User: The target is a bacterial ABC-type ATPase with a predicted acetyltransferase domain.

Target sequence: MGKRLSKKVKFLLQKSRESALLAVEIYNKPNMTFRSGGYIVLMIIAWTSLFHAIFERQKVKYFYKNKGGRYIRVDSEKKAWELKKCLNKYFKNNNPPERKNL

Starting binder: MGIEDIRDLFEDAVDEAESKEEVEDIAQLIIILLGPLAFGGFPGNEEAYEEQIERVREAAEEDPEAFKEAVREALDEIEEKARERLEELAQ

Predicted complex (target, then binder):
């Protein structure tokens, strides 16, 4: 059954899509010396945004907090979980053989 | 958990899409992100997050063929739902 997606979820999906498309463009570029590095960085961003969209739908706060319980900020923006943290959280409660890889 | 949350998100995005372009955008994202998992990944592209990839691979090695098949089935299902939605929007 479908549920209406919030504006934030739609934004995170769009960010994921744009990063993934650019990654494919870079991967397919001829004569690019740093092609694999650029592809990997953009795919990391794309997966991170996808997990952020999932967490947003689930009402999981995907941001770091300090010891006082306040959100840590970088350039006035909350410091969001990076891909490694997202993977650890996403798969922590999911240990069946068929689902551990994303 | 697992692939079901990802599939549910994409299915909801397809259901909410208001144009053929939006459905195609969602399908494109599915293929770019999930395709490599279904078909063995890209060679030589693990340098930036090799530790995270290795942990995912270790989890998949318990039953890698069942995992790959589940990803392929989910991808096929989502692509079929996207096609059905495109037909609805064309009416």

Model: Every structure and effect on binding here is a computational prediction, not a measurement.

User: Does changing binder Ala13 to Asp, Leu33 to Phe and Tyr49 to Phe compromise binding relative to the start?

Model: Yes, severely, the predictions say. Originally, Leu33 nestles against target Met43, Trp47 and Leu50, Tyr49 meets target Ile40 and Ile44, and Ala13 grazes target Leu5 and Leu13. The mutant cannot be placed reliably. Added charge or bulk may disturb these greasy contacts.

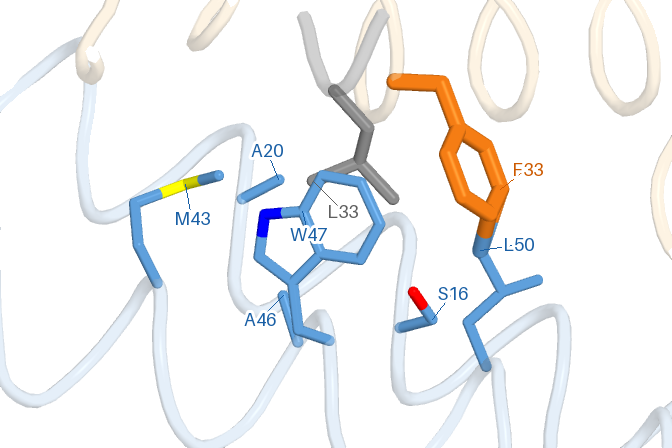
Leu33 to Phe near target Met43, Trp47 and Leu50, with the old side chain gray, the new orange and target residues blue. Each close-up shows one of several predicted models, with close polar atoms joined by dashes; only those that persist from model to model count as bonds in the text.

User: Does Asp5 to Glu push affinity up or down?

Model: Up, as modelled, making this the current lead. This first-helix residue stays against target Tyr90 and switches its hydrogen bond from target Gln58 to that tyrosine, perhaps helped by its longer reach.

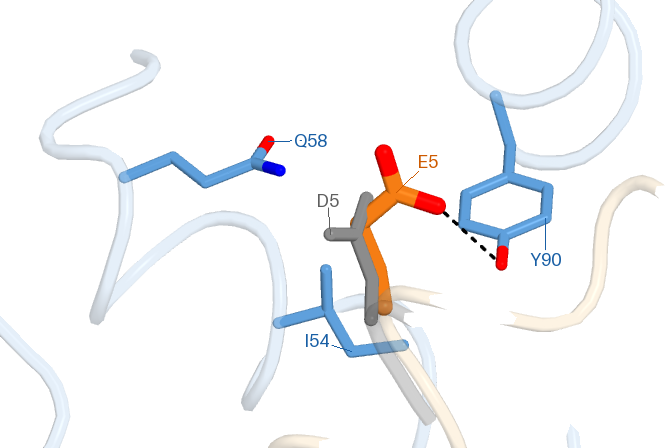
Asp5 to Glu beside target Ile54, Gln58 and Tyr90.

User: Briefly: Leu9 to Lys, Ala13 to Gly, Leu29 to Ile, Ile32 to Leu, and binding?

Model: They greatly impair predicted binding, leaving no dependable pose. In the current lead, Leu9 touches target Leu5, Leu13 and Arg57, while Leu29 and Ile32 line the target helix from Ser16 to Val24. Burying lysine or loosening a helix with glycine could contribute.

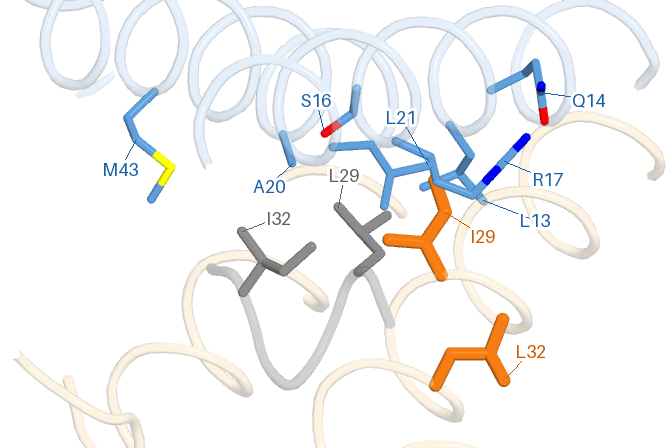
Ile32 to Leu and Leu29 to Ile, overlaid on the earlier pose near target Ser16, Arg17, Ala20 and Leu21.

User: Should I expect Phe10 to His, Phe42 to Gly and Leu89 to Gln to leave binding intact, or change it?

Model: Expect a large change for the worse, with no convincing complex. Of these, only Phe10 has a steady partner in the current lead, target Leu50. Polar histidine may suit it poorly, though that replacement isn't isolated.

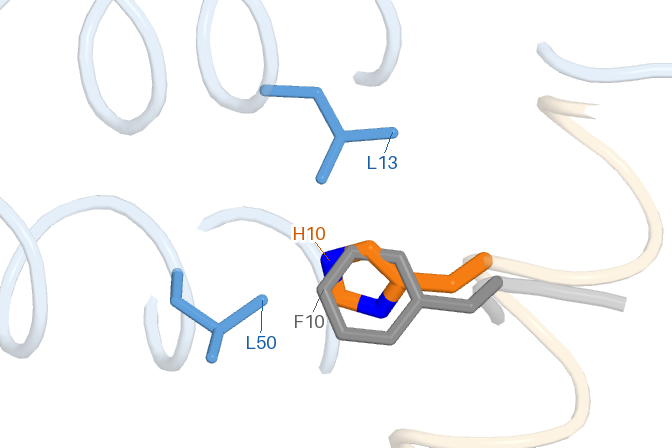
Phe10 to His beside target Leu13 and Leu50.

User: Does Met1 to Arg compromise binding relative to the current lead?

Model: Yes, predicted binding weakens. The binder's tip loses a faint touch on target Asn95, and binder Pro43 leaves target Tyr39. These small changes don't clearly explain the drop.

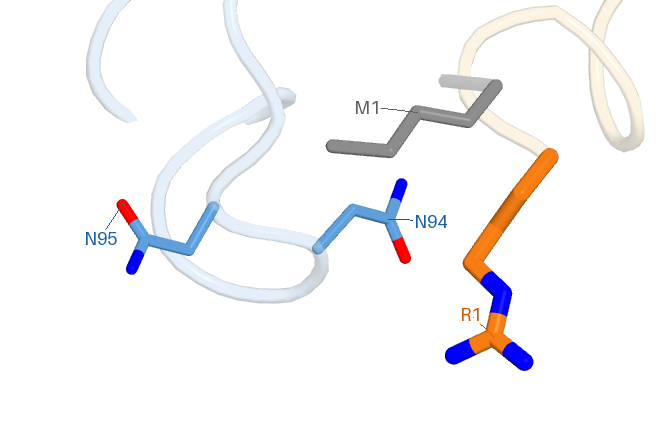
Met1 to Arg near target Asn94 and Asn95.

User: Which way does Asp12 to Leu push affinity?

Model: Neither way, it seems from the prediction, so Asp12 stays. A salt bridge to target Arg57 gives way to packing against target Lys3 and Leu5, possibly an even trade.

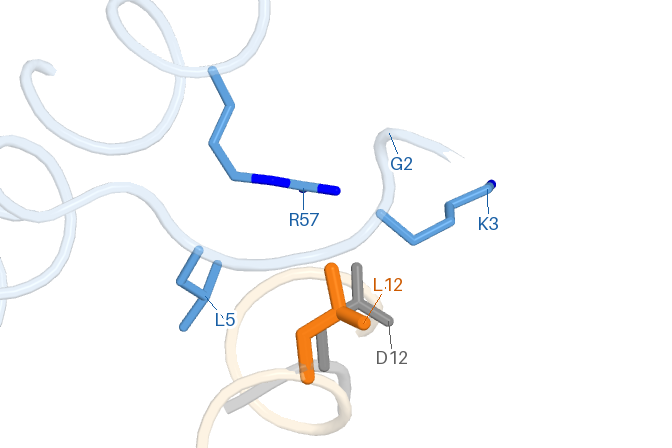
Asp12 to Leu among target Lys3, Leu5 and Arg57.

User: Ile6 to Leu, Glu16 to Asn, Gln28 to Ile and Leu29 to Lys: the effect on binding?

Model: A large predicted loss, with the binder's placement uncertain. Several contacts are at stake together: Ile6 with target Ile54 and Tyr90, Glu16's salt bridge with target Lys10, Gln28 with target Leu21, and Leu29 with target Ser16 and Arg17. That arginine might repel the incoming lysine.

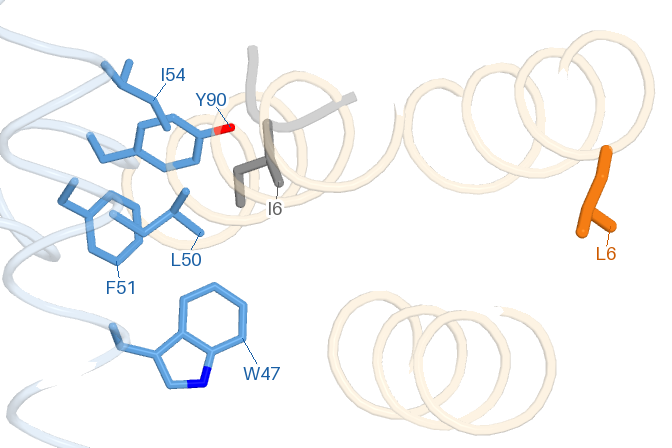
Ile6 to Leu, overlaid on the earlier pose near target Ile54 and Tyr90.

User: Should Phe10 to His, Leu34 to Val and Pro43 to Met leave binding intact?

Model: No, computed binding is far worse, and no reliable arrangement emerges. The original residues rest on target Leu50, on target Trp47, and on target Tyr27 and Tyr39, respectively. Both mutants carrying His10 fare badly, but shorter valine or a floppier loop could also matter.

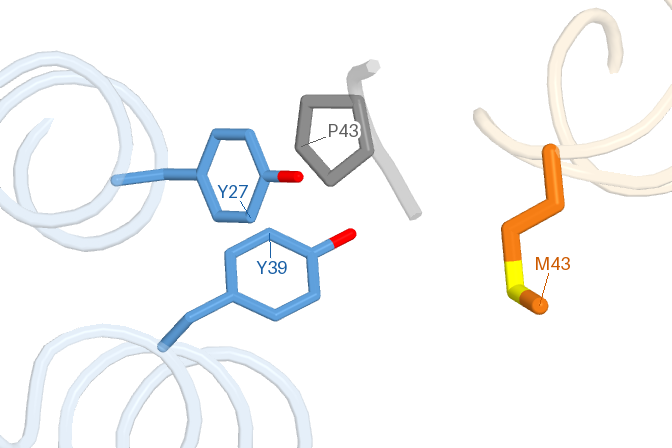
Pro43 to Met, overlaid on the earlier pose beside target Tyr27 and Tyr39.

User: Do Glu5 to Arg, Asp8 to Glu and Ala13 to Arg compromise binding?

Model: Yes, heavily, in a prediction that yields no trustworthy pose. Glu5's hydrogen bond to target Tyr90 is at risk, and arginine may crowd target Leu5 and Leu13 where alanine fits. Asp8 only brushes target Arg57.

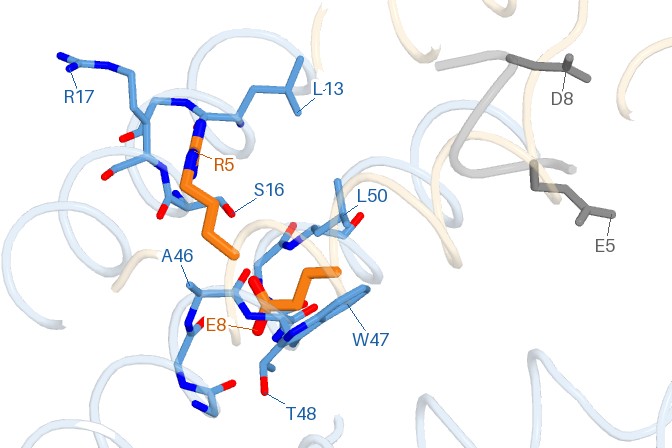
Glu5 to Arg and Asp8 to Glu, overlaid on the earlier pose, with target residues including Leu13, Arg17 and Trp47.

User: In your view, do Glu4 to Lys, Glu16 to Gln and Leu89 to Met raise or lower affinity?

Model: Neither, as modelled, so the current lead stands. Gln16 gives up the salt bridge to target Lys10 but hydrogen-bonds to the target backbone at Lys3 as well as Leu5, which may compensate. Binder Asp12 also gains a bond to target Lys3. The other two positions contribute little contact.

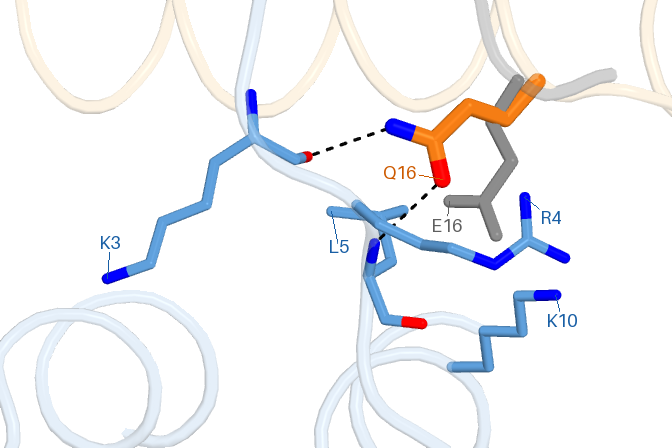
Glu16 to Gln beside target Lys3, Arg4, Leu5 and Lys10.

User: Briefly: Asp8 to Glu, Phe10 to Asp, Gln28 to His, Phe42 to Tyr, and binding?

Model: Predicted binding suffers badly, and the docking is unresolved. Putting a charge where Phe10 covers target Leu50 is a plausible cause, but Gln28's contact with target Leu21 may suffer too.

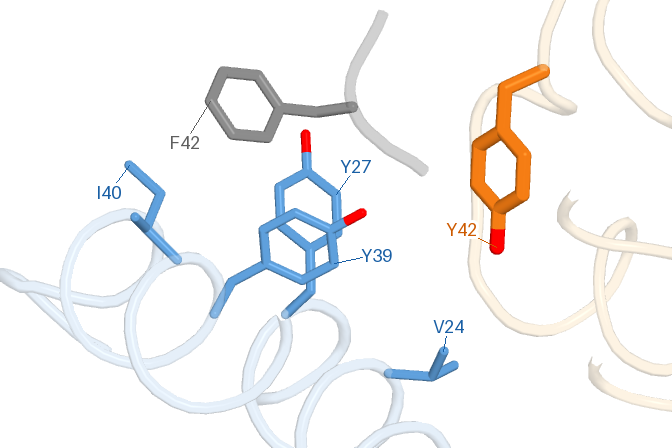
Phe42 to Tyr, overlaid on the earlier pose near target Tyr27, Tyr39 and Ile40.

User: Should I expect Gln52 to Trp, Ile53 to Val and Pro64 to Glu to change binding?

Model: Yes, for the better by prediction, and all three join Glu5 in the current lead. None touches the target steadily before or after. Elsewhere, binder Ile6 gains target Phe51 and binder Pro43 loses target Tyr39, leaving the improvement largely unexplained.

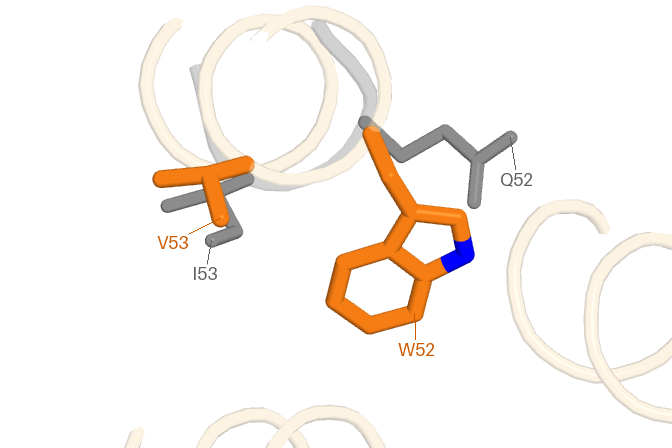
Gln52 to Trp and Ile53 to Val, with no target residue close enough to draw.

User: Does Phe42 to Glu compromise binding?

Model: No, its predicted binding roughly matches the current lead, which keeps Phe42. This loop residue loses a contact it now has with target Tyr39, suggesting that contact is dispensable.

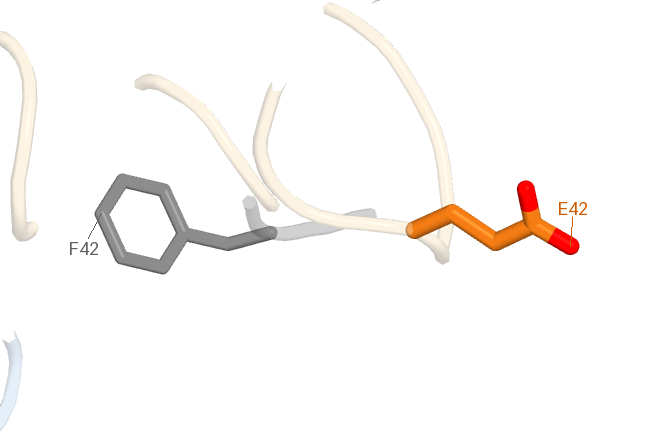
Phe42 to Glu, with the old binder overlaid on the new pose and no target residue near enough to draw.

User: Do Val14 to Ile, Ile30 to Val, Ala48 to Phe and Glu84 to Lys push affinity up or down?

Model: Up, according to the prediction, and all four enter the current lead. Only Phe48, on the third helix, gains steady partners, target Trp47 and Leu83. Binder Trp52 now reaches target Trp47 and Phe51, while binder Ile6 shifts from target Phe51 to Tyr90. An aromatic cluster may explain the gain, though no replacement is tested alone.

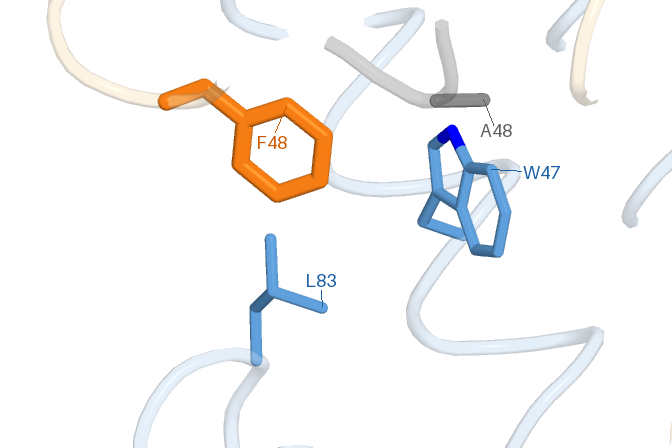
Ala48 to Phe beside target Trp47 and Leu83, with the old binder overlaid on the new pose.

User: Glu5 to Val, Asp12 to Pro, Phe42 to Trp and Asn45 to Glu: the effect on binding?

Model: A steep predicted decline. Val5 only skims target Tyr90, and Pro12 loses the salt bridge to target Arg57. Residue 42 moves from target Met43 and Trp47 to Tyr27 and Tyr39, and residue 45 stops grazing target Ile40. Binder Leu9 and Phe48 also shed contacts. Since leucine is tolerated at position 12, helix distortion by proline seems likelier to matter than the missing charge.

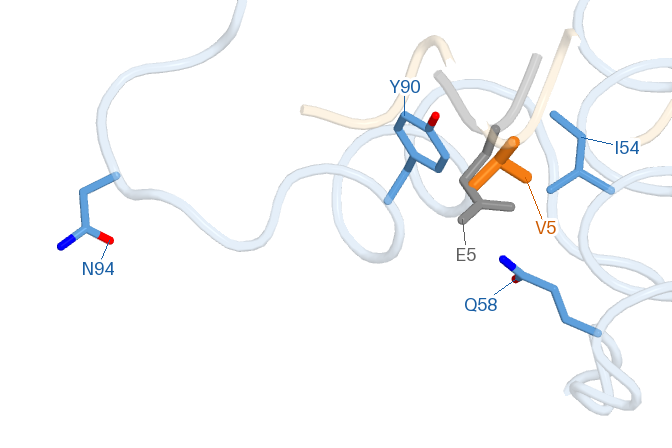
Glu5 to Val near target Ile54, Gln58, Tyr90 and Asn94.

User: Should Glu4 to Arg leave binding intact, or change it?

Model: Change it for the worse, as computed. Either residue merely grazes target Tyr90. Despite small gains elsewhere, binder Phe48 loses target Trp47 and Leu83, and binder Ile6 loses target Tyr90. The cost may be indirect, since an earlier mutant tolerates lysine here.

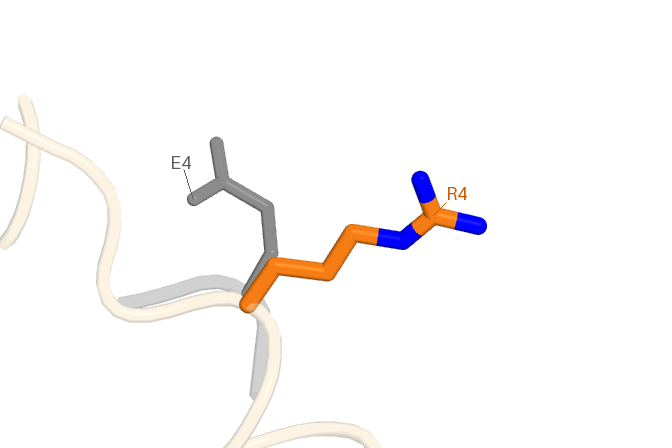
Glu4 to Arg, with no target residue within drawing range.

User: Do Asp12 to Gln, Glu16 to Tyr and Phe42 to Ser compromise binding?

Model: Yes, drastically, with no credible complex predicted. They remove the acids that pair with target Arg57 and Lys10, plus the ring against target Met43 and Trp47. Each position tolerates a different replacement in earlier mutants, so the combination, these particular side chains or Phe42's newer contacts may be responsible.

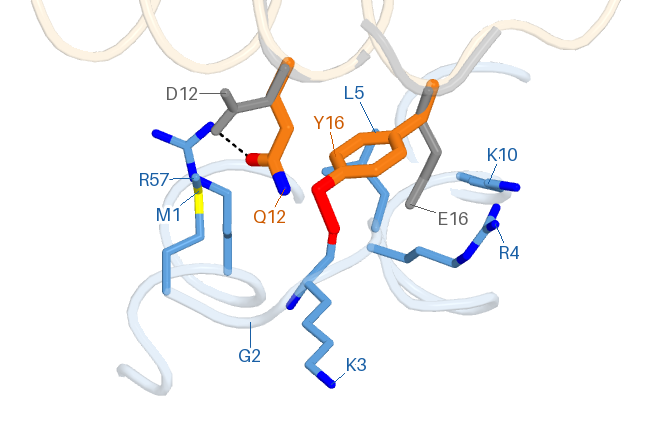
Glu16 to Tyr and Asp12 to Gln near target Arg4, Leu5, Lys10 and Arg57.

User: Which design comes out best?

Model: The one carrying Glu5, Ile14, Val30, Phe48, Trp52, Val53, Glu64 and Lys84. Its predicted binding is far better than the start's, with a confidently modelled interface.

Sequence: MGIEEIRDLFEDAIDEAESKEEVEDIAQLVIILLGPLAFGGFPGNEEFYEEWVERVREAAEEDEEAFKEAVREALDEIEEKARKRLEELAQ

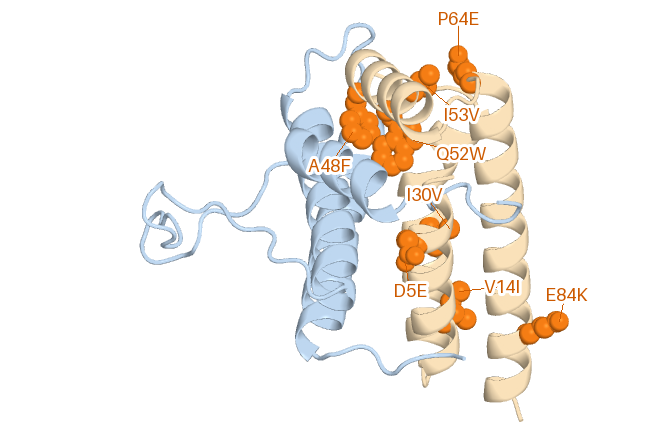
The final complex, with the target pale blue, the binder pale orange and changed side chains as orange spheres.

User: What does this target want from a binder?

Model: The predictions favor a hydrophobic center around target Trp47, supplied by aliphatic Ile6, Leu33, Leu34 and Leu37 and aromatic Phe42, Phe48 and Trp52 on the binder. Binder Leu9, Phe10 and Ile32 extend it over target Leu13, Leu50 and Leu21.

At the rim, they favor Glu5 against target Tyr90. Binder Asp12, Glu16 and Asp25 pair with target Arg57, Lys10 and Arg17, although either of the first two bridges appears exchangeable for other contacts.

They disfavor arginine at binder positions 1 and 4. Polar or charged residues at binder positions 9, 10, 13 and 29, and proline within the first helix, also look risky, though that evidence comes only from combined replacements.